Student: The target is an alpha/beta fold hydrolase from an unclassified Mesorhizobium, possibly a single domain: MKSSIEPIVGRYVNVTVGNTRQRIYFEEAGQGRPVVCLHTAGADTRQWRSVLNDQAFTRSYRVIAFDMPWHGKSLPPEGFETEEYLLSTETYMETVLAFCRAAGLEKPLLAGCSMGGRIALQLAALHPESFSGFIAIEASDFQPAWYDIDWFHRPDAHGGEMGAALVSANIAPQAPDAERWTTLWMFMQSGPGVFRGDLSFYTSDDSLVGRLGSIDTRRTPVHIMCGEYDMTCTPEDAQRTAAAIKGSTLAIMKDLGHFPMSENPTAFRAYFKEALERVTRVPARLMDA

The starting minibinder is: SRLEYIQDSLARSVTMLYEFVGRGIITREDLEEYIEQFIKQYGLEPYKDELLEFSKKLLEEIA

Predicted complex (target, then binder):
Amino acid sequence: MKSSIEPIVGRYVNVTVGNTRQRIYFEEAGQGRPVVCLHTAGADTRQWRSVLNDQAFTRSYRVIAFDMPWHGKSLPPEGFETEEYLLSTETYMETVLAFCRAAGLEKPLLAGCSMGGRIALQLAALHPESFSGFIAIEASDFQPAWYDIDWFHRPDAHGGEMGAALVSANIAPQAPDAERWTTLWMFMQSGPGVFRGDLSFYTSDDSLVGRLGSIDTRRTPVHIMCGEYDMTCTPEDAQRTAAAIKGSTLAIMKDLGHFPMSENPTAFRAYFKEALERVTRVPARLMDA
Amino acid sequence: SRLEYIQDSLARSVTMLYEFVGRGIITREDLEEYIEQFIKQYGLEPYKDELLEFSKKLLEEIA
């Protein structure tokens, strides 16, 4: 077998979020319209590598994924050794916007899964001028708090292995064994307390429920996608969320669970291609006007 | 069937968490609490008796 270098390029960018300097790792591949891809709670850019390595996407899009602070190769901010990680809607939005500015992106498409999908919808409501379209995957307007058990909130050890055990229950039965294991392996890389800190954002903030009606899909298209086996954000939750966003489109994805990009990239591919086509229907020159 | 999918999903997570019981990191009671929360969190009350019985047998098999 011959050695090769993959086309993915990994780089770091320094941004300021509030009063905190962040060093953010990101990966990109391809040329064309930029699409920024947001990972789930407890994960990182590895979830998007099947898209980054697929010429079906990179031929027409500049695919970009970044690690949120505390995740992957984006270290916690300076002073973190005395702090508990808790993600807020405000900090998440500021981080996404700061990353896009520092990377020189003007009106990128934004795709996100789970917590990333939730924040994509918040950005569609609050910062439509900063993006050209939104894809929310495995996300809904609000989730009640769950995983209300003491062992789940232990930040002192086992965060990634605990997360992987929970993740294993949310993968569709059709996921091939190699991709299922890859999905679990990605979560095993997570640091202590990271998953709990992410859930502070995802499960405690219901502000999006009242905002969905303000999203103007004629200005910025919104496509919602949900795996049929997703028990965390159910197809019913996705339908409710889409119904509240006049003019949005919805796909219920067959044979997919909560982690479609990694658990079964082959099945995910056609759904994500259609999603990108729907949200890019507005010509680039119109976006410049 | 849907019940078989739910049972398989529960078995996968419980089997992985049982490794922590063997390592002394969580107790058998902590794992049983997880099973209750799994049922609650995913709205599986219609299957509760079946899932609790399934879980009991699973824990006996992997012990």
């Amino acid at each position: 077998m011959k050695s090769s270098i993959e086309p993915i390029v990994g780089r770091y960018v320094n941004v300021t979020v509030g009063n905190t300097r962040q060093r953010i790792y990101f990966e990109e591949a391809g040329q064309g319209r930029p699409v920024v891809c947001l990972h789930t709670a407890g994960a990182d850019t590895r979830q998007w590598r099947s898209v980054l390595n697929d010429q079906a996407f990179t031929r027409s899009y500049r695919v970009i994924a970044f690690d949120m602070p505390w995740h992957g190769k984006s270290l916690p901010p300076e002073g973190f050794e005395t702090e508990e990680y808790l993600l807020s809607t405000e900090t998440y939005m500021e981080t996404v916007l700061a990353f896009c500015r520092a990377a020189g992106l003007e009106k990128p498409l934004l795709a996100g899964c789970s917590m990333g999908g939730r924040i994509a919808l918040q950005l569609a409501a609050l910062h439509p001028e900063s993006f050209s379209g939104f894809i929310a995957i495995e996300a809904s307007d609000f989730q009640p708090a769950w995983y209300d058990i003491d062992w789940f909130h232990r930040p002192d050890a086992h965060g990634g292995e605990m997360g992987a055990a929970l993740v294993s229950a949310n993968i569709a039965p059709q996921a091939p064994d190699a991709e299922r294991w890859t999905t679990l392996w990605m979560f095993m890389q997570s640091g202590p307390g990271v998953f709990r800190g992410d859930l502070s954002f995802y499960t405690s903030d219901d502000s999006l429920v009242g905002r969905l009606g303000s999203i103007d899909t004629r200005r910025t298209p919104v496509h919602i996608m949900c795996g049929e086996y997703d028990m965390t954000c159910t197809p019913e939750d996705a339908q409710r969320t889409a119904a509240a966003i006049k003019g949005s489109t919805l796909a219920i994805m067959k044979d997919l669970g909560h982690f479609p990009m990694s658990e079964n990239p082959t099945a995910f591919r056609a759904y994500f291609k259609e999603a990108l086509e729907r949200v890019t229907r507005v010509p680039a020159r119109l976006m410049d006007a | 069937s849907r019940l078989e999918y739910i049972q398989d999903s529960l078995a996968r997570s419980v089997t992985m968490l049982y490794e922590f019981v063997g390592r002394g990191i969580i107790t058998r009671e902590d794992l049983e609490e997880y099973i209750e929360q799994f049922i609650k969190q995913y709205g599986l009350e219609p299957y509760k008796d079946e899932l609790l019985e399934f879980s009991k047998k699973l824990l006996e098999e992997i012990a």

Where do they meet?

Tutor: The binder's first two helices cover a helical stretch of the target, around Glu161 to Asn170, and nearby loops carrying Trp146, Trp151 and Met231. Every binding effect here is a prediction drawn from modelled structures. Each step mutates the best design so far, the parent, and is compared with it.

Student: Do the binder mutations R12E and S13D favour or disfavour binding?

Tutor: They are predicted to disfavour it strongly. In the parent's first helix, Arg12 hydrogen-bonds to the target's Ser168 backbone, and Ser13 grazes Ala165, Ser168 and Ala169. The variant has no reliable pose, but burying an acid in that spot could be costly.

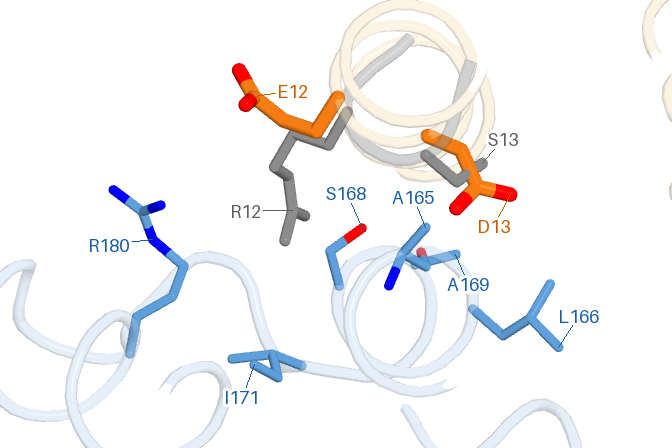
R12E and S13D laid onto the parent's pose near target Ser168 and Arg180, with old side chains gray, new ones orange and target residues blue. These views use one predicted model apiece and draw its polar contacts as dashes; the description keeps to bonds found in a majority of the models.

Student: Is the Y5F, F20Y, F38N variant a stronger binder?

Tutor: No, it is predicted to be weaker. Phe5 still rests against the target's Pro173, Tyr229 and Met231, but lacks the hydroxyl that bonded to the Tyr229 backbone. Tyr20 keeps its neighbours, while Asn38 loses the target's Met231. Either loss could contribute.

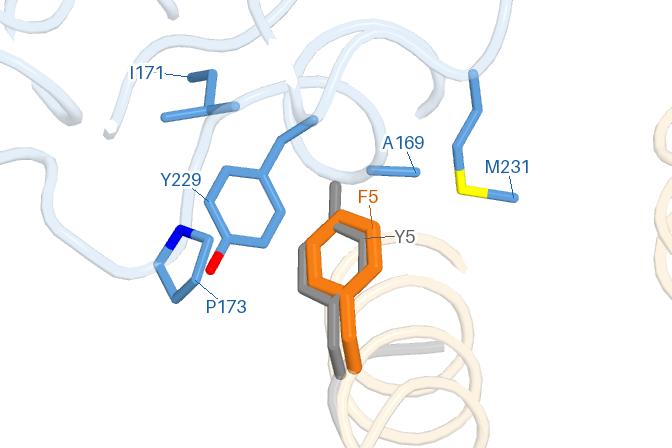
Y5F beside target Pro173, Tyr229 and Met231.

Student: Should I25V with Y42F enhance or reduce affinity?

Tutor: It is expected to reduce it. Val25, in the binder's loop, keeps its backbone bond to the target's Arg154 and adds contact with Ala157. Phe42, on the second helix, still touches the target's Met231 and Thr232 but cannot hydrogen-bond to Tyr147 or Asn170, a plausible cost.

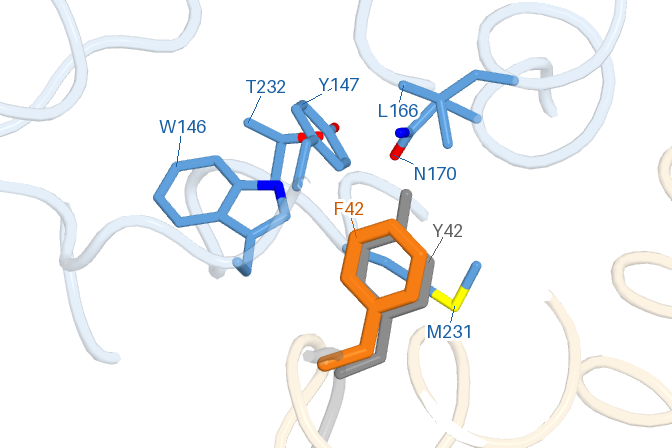
Y42F near target Tyr147, Asn170 and Met231.

Student: Is S13G with M16W an upgrade or a downgrade?

Tutor: A large predicted downgrade. Trp16 keeps methionine's contacts with the target's Ala164, Ala165 and Leu184 and reaches Trp181 and Met188, yet the binder's Arg12 loses its Ser168 bond. The bulky ring may displace the helix, or glycine may destabilize it.

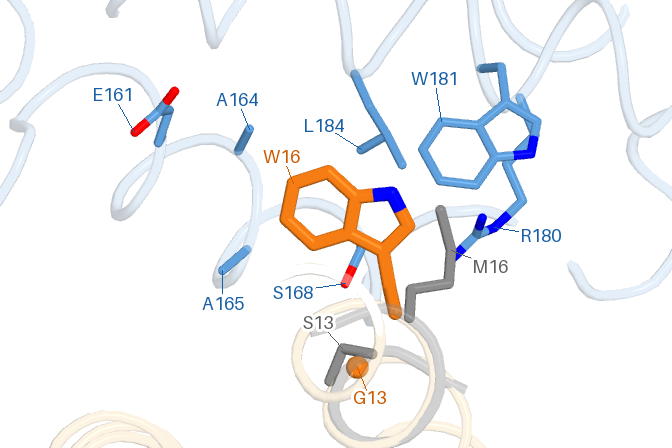
M16W and S13G near target Ala165, Trp181 and Leu184, with the old binder laid onto the new pose.

Student: How do Q41R and Y42R affect binding?

Tutor: They disfavour it in the model. Both arginines lie against the target's Trp146, but position 41 loses its bond to the Tyr147 backbone, and position 42 its bonds to Tyr147 and Asn170. Neither new charge finds a salt bridge.

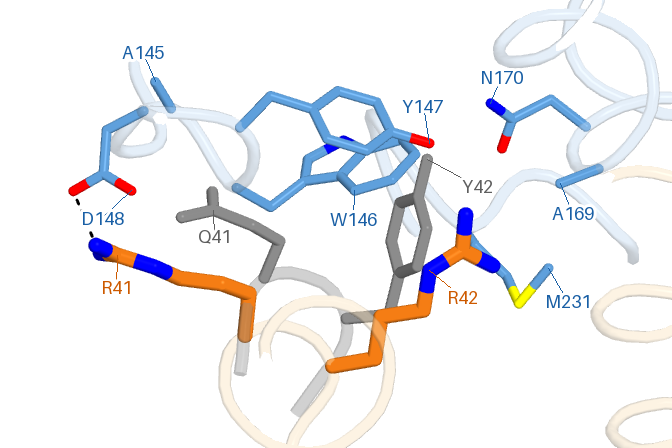
Q41R and Y42R near target Trp146, Tyr147 and Asn170.

Student: Does the Y5H, I25L, Y42E variant bind more strongly?

Tutor: No, it is predicted to be far weaker. Its placement is too uncertain to read contacts from. Both replaced tyrosines combined ring contact with hydrogen bonding near the target's Met231, so losing them together may be the problem.

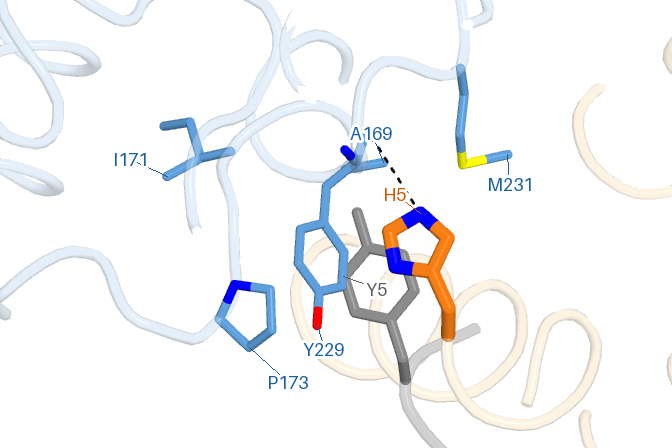
Y5H with target Pro173, Tyr229 and Met231.

Student: Is L17F with I25V affinity-enhancing or affinity-reducing?

Tutor: Expected to be enhancing, and this becomes the parent. On the first helix, Leu17 touched only the target's Ala165, whereas Phe17 also reaches Trp151, Phe152, Met162 and Leu166. Val25 again adds Ala157. Filling that hydrophobic hollow is the likelier explanation, although the mutations come together. The gain comes despite the binder's Tyr42 losing its Tyr147 bond.

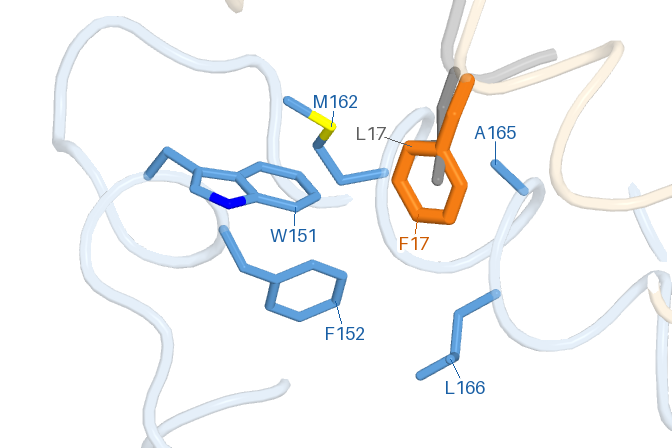
L17F among target Trp151, Phe152, Met162 and Leu166.

Student: Upgrade or downgrade for F17L, R23E and I26M?

Tutor: A steep downgrade, as modelled. Leu17 retreats to the target's Ala165 alone. Arg23 formed a salt bridge with the target's Glu161, whereas Glu23 only brushes His158 and may be repelled by that acid. Met26 keeps Trp151 and adds Met162, apparently without compensating.

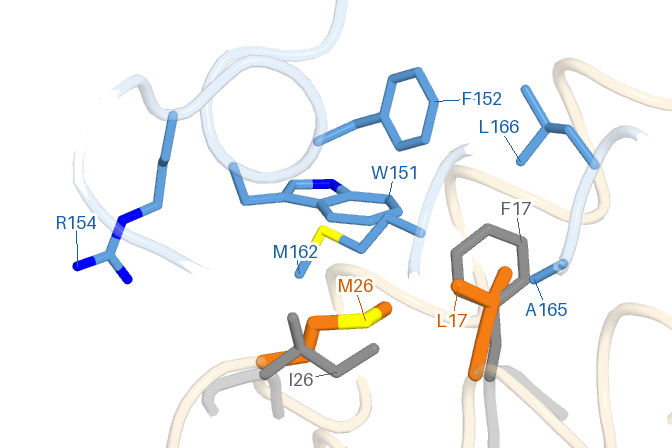
F17L and I26M near target Trp151, Met162 and Ala165.

Student: Do D30E, F38Y and Y42T favour binding?

Tutor: They are predicted to disfavour it heavily. On the second helix, Glu30 gains a salt bridge to the target's Arg154, and Tyr38 sits more fully against Trp146, Ala169 and Met231. But the short Thr42 loses Asn170, and the binder's Tyr5, Ser9 and Arg12 lose their original bonds to the target's backbone, suggesting a wider shift.

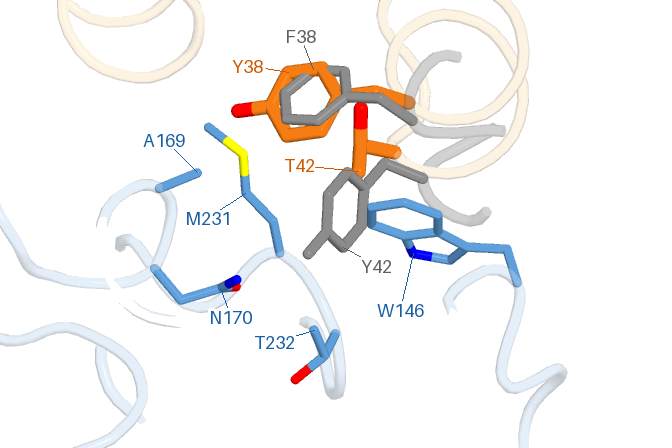
F38Y and Y42T near target Trp146, Asn170 and Met231.

Student: Is the F20L, Q37M, I62L variant stronger?

Tutor: Yes, it is predicted to be stronger, and it becomes the parent. Leu20 keeps phenylalanine's contacts with the target's Glu161 and Met162. Position 37 moves from the target's Ile149 to Trp151, where methionine's flexible, nonpolar chain may suit the ring. Leu62, on the third helix, makes no lasting contact. The binder's Tyr42 regains its Tyr147 bond, while Phe17 loses Phe152. No single mutation can take the credit.

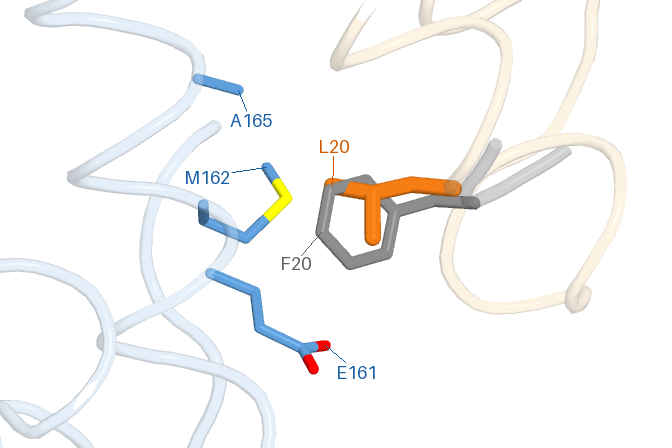
F20L beside target Glu161, Met162 and Ala165.

Student: Would S9E with F17L raise or lower affinity?

Tutor: It is expected to lower it sharply. Glu9 gains a salt bridge to the target's Arg180 but gives up serine's bond to the Ala169 backbone. Leu17 loses Trp151 and Leu166, and the binder's Arg12 loses its backbone partners, Ser168 and Ile171. The new charge pair seems a poor trade for close fit.

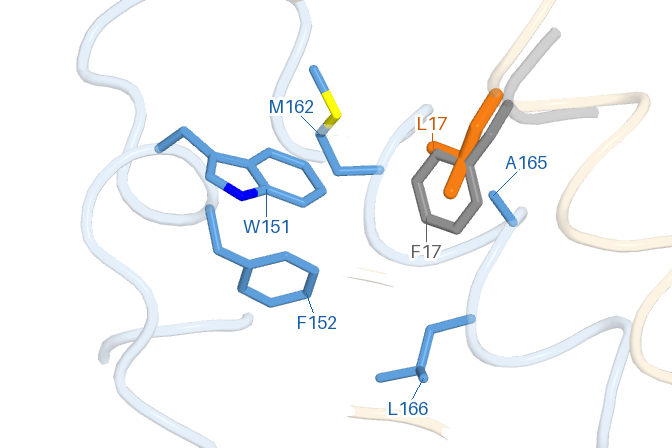
F17L near target Trp151, Met162 and Leu166.

Student: Is R2K with T15I an upgrade or a downgrade?

Tutor: Neither; a sideways move in the prediction, so the parent stays. These first-helix positions make no steady target contact before or after, which probably explains it.

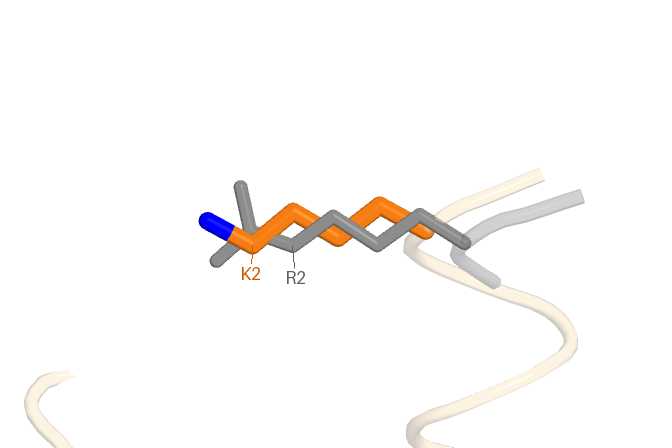
R2K, with no target residue close enough to draw.

Student: Do S9T and Y42L favour or disfavour binding?

Tutor: They disfavour it greatly in the model. Thr9 touches the target's Ala169 and Met231 but loses the Ala169 backbone bond, perhaps because its methyl group crowds the site. Leu42 stays against Met231 but cannot hydrogen-bond to Tyr147 or Asn170.

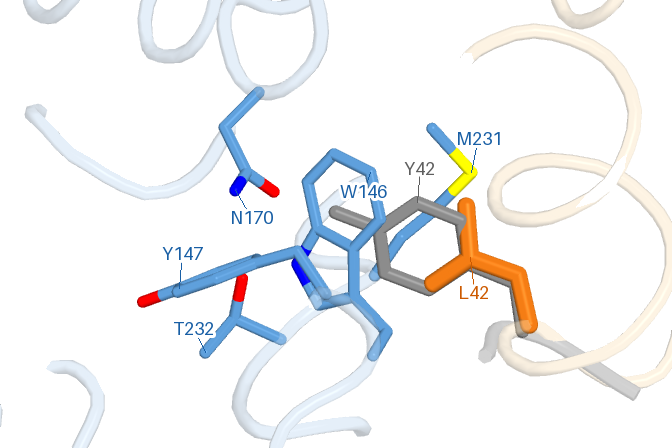
Y42L near target Tyr147, Asn170 and Met231.

Student: Is the R2K, G43N variant a stronger binder?

Tutor: No, it is predicted to bind about as well, and the parent stays. Neither position 2 nor loop position 43 engages the target, before or after. The binder's Tyr42 loses its Tyr147 bond at no evident cost.

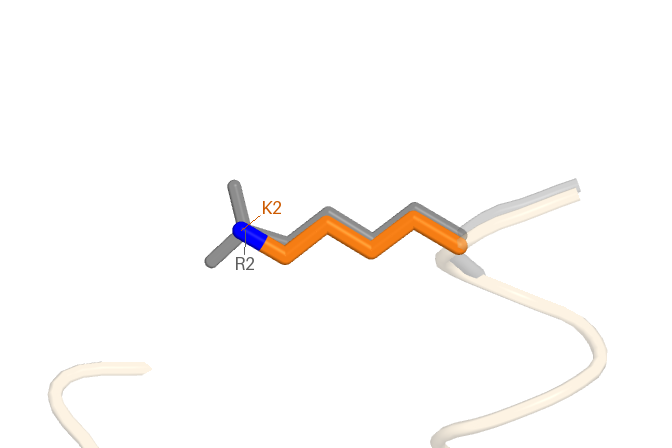
R2K, with no target residue near enough to show.

Student: Which design is best overall?

Tutor: The one carrying L17F, F20L, I25V, Q37M and I62L. It is predicted to bind far better than the start, with a confidently modelled interface: SRLEYIQDSLARSVTMFYELVGRGVITREDLEEYIEMFIKQYGLEPYKDELLEFSKKLLEELA

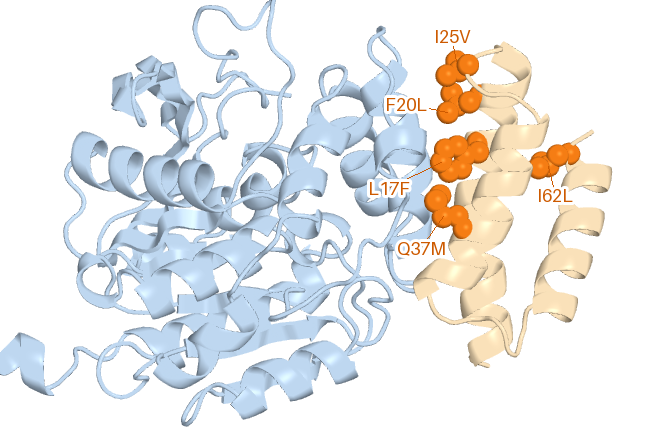
The final complex, with the target pale blue, the binder pale orange and side chains that differ from the start as orange spheres.

Student: What does this target want from a binder?

Tutor: The predictions favour a hydrophobic centre edged with hydrogen bonds, though the mutations came in groups, so individual roles are inferred. At the centre, they favour aromatic Phe17 reaching the target's Trp151, Met162 and Leu166, with moderately sized nonpolar Met16, Leu20 and Met37 around it.

At the edges, they favour Tyr5 bonding to the target's Tyr229 backbone, small Ser9 to Ala169, Arg12 to Ser168 and Ile171, and positive Arg23 opposite Glu161. Tyr42 supplies a ring against Met231 and a hydroxyl for Asn170; its Tyr147 bond appears dispensable.

Binder positions 2, 15 and 43 tolerate the changes tried. The predictions argue against replacing Tyr42, shrinking Phe17, enlarging Ser9, pairing Gly13 with Trp16, and placing acids at 12, 13 or 23.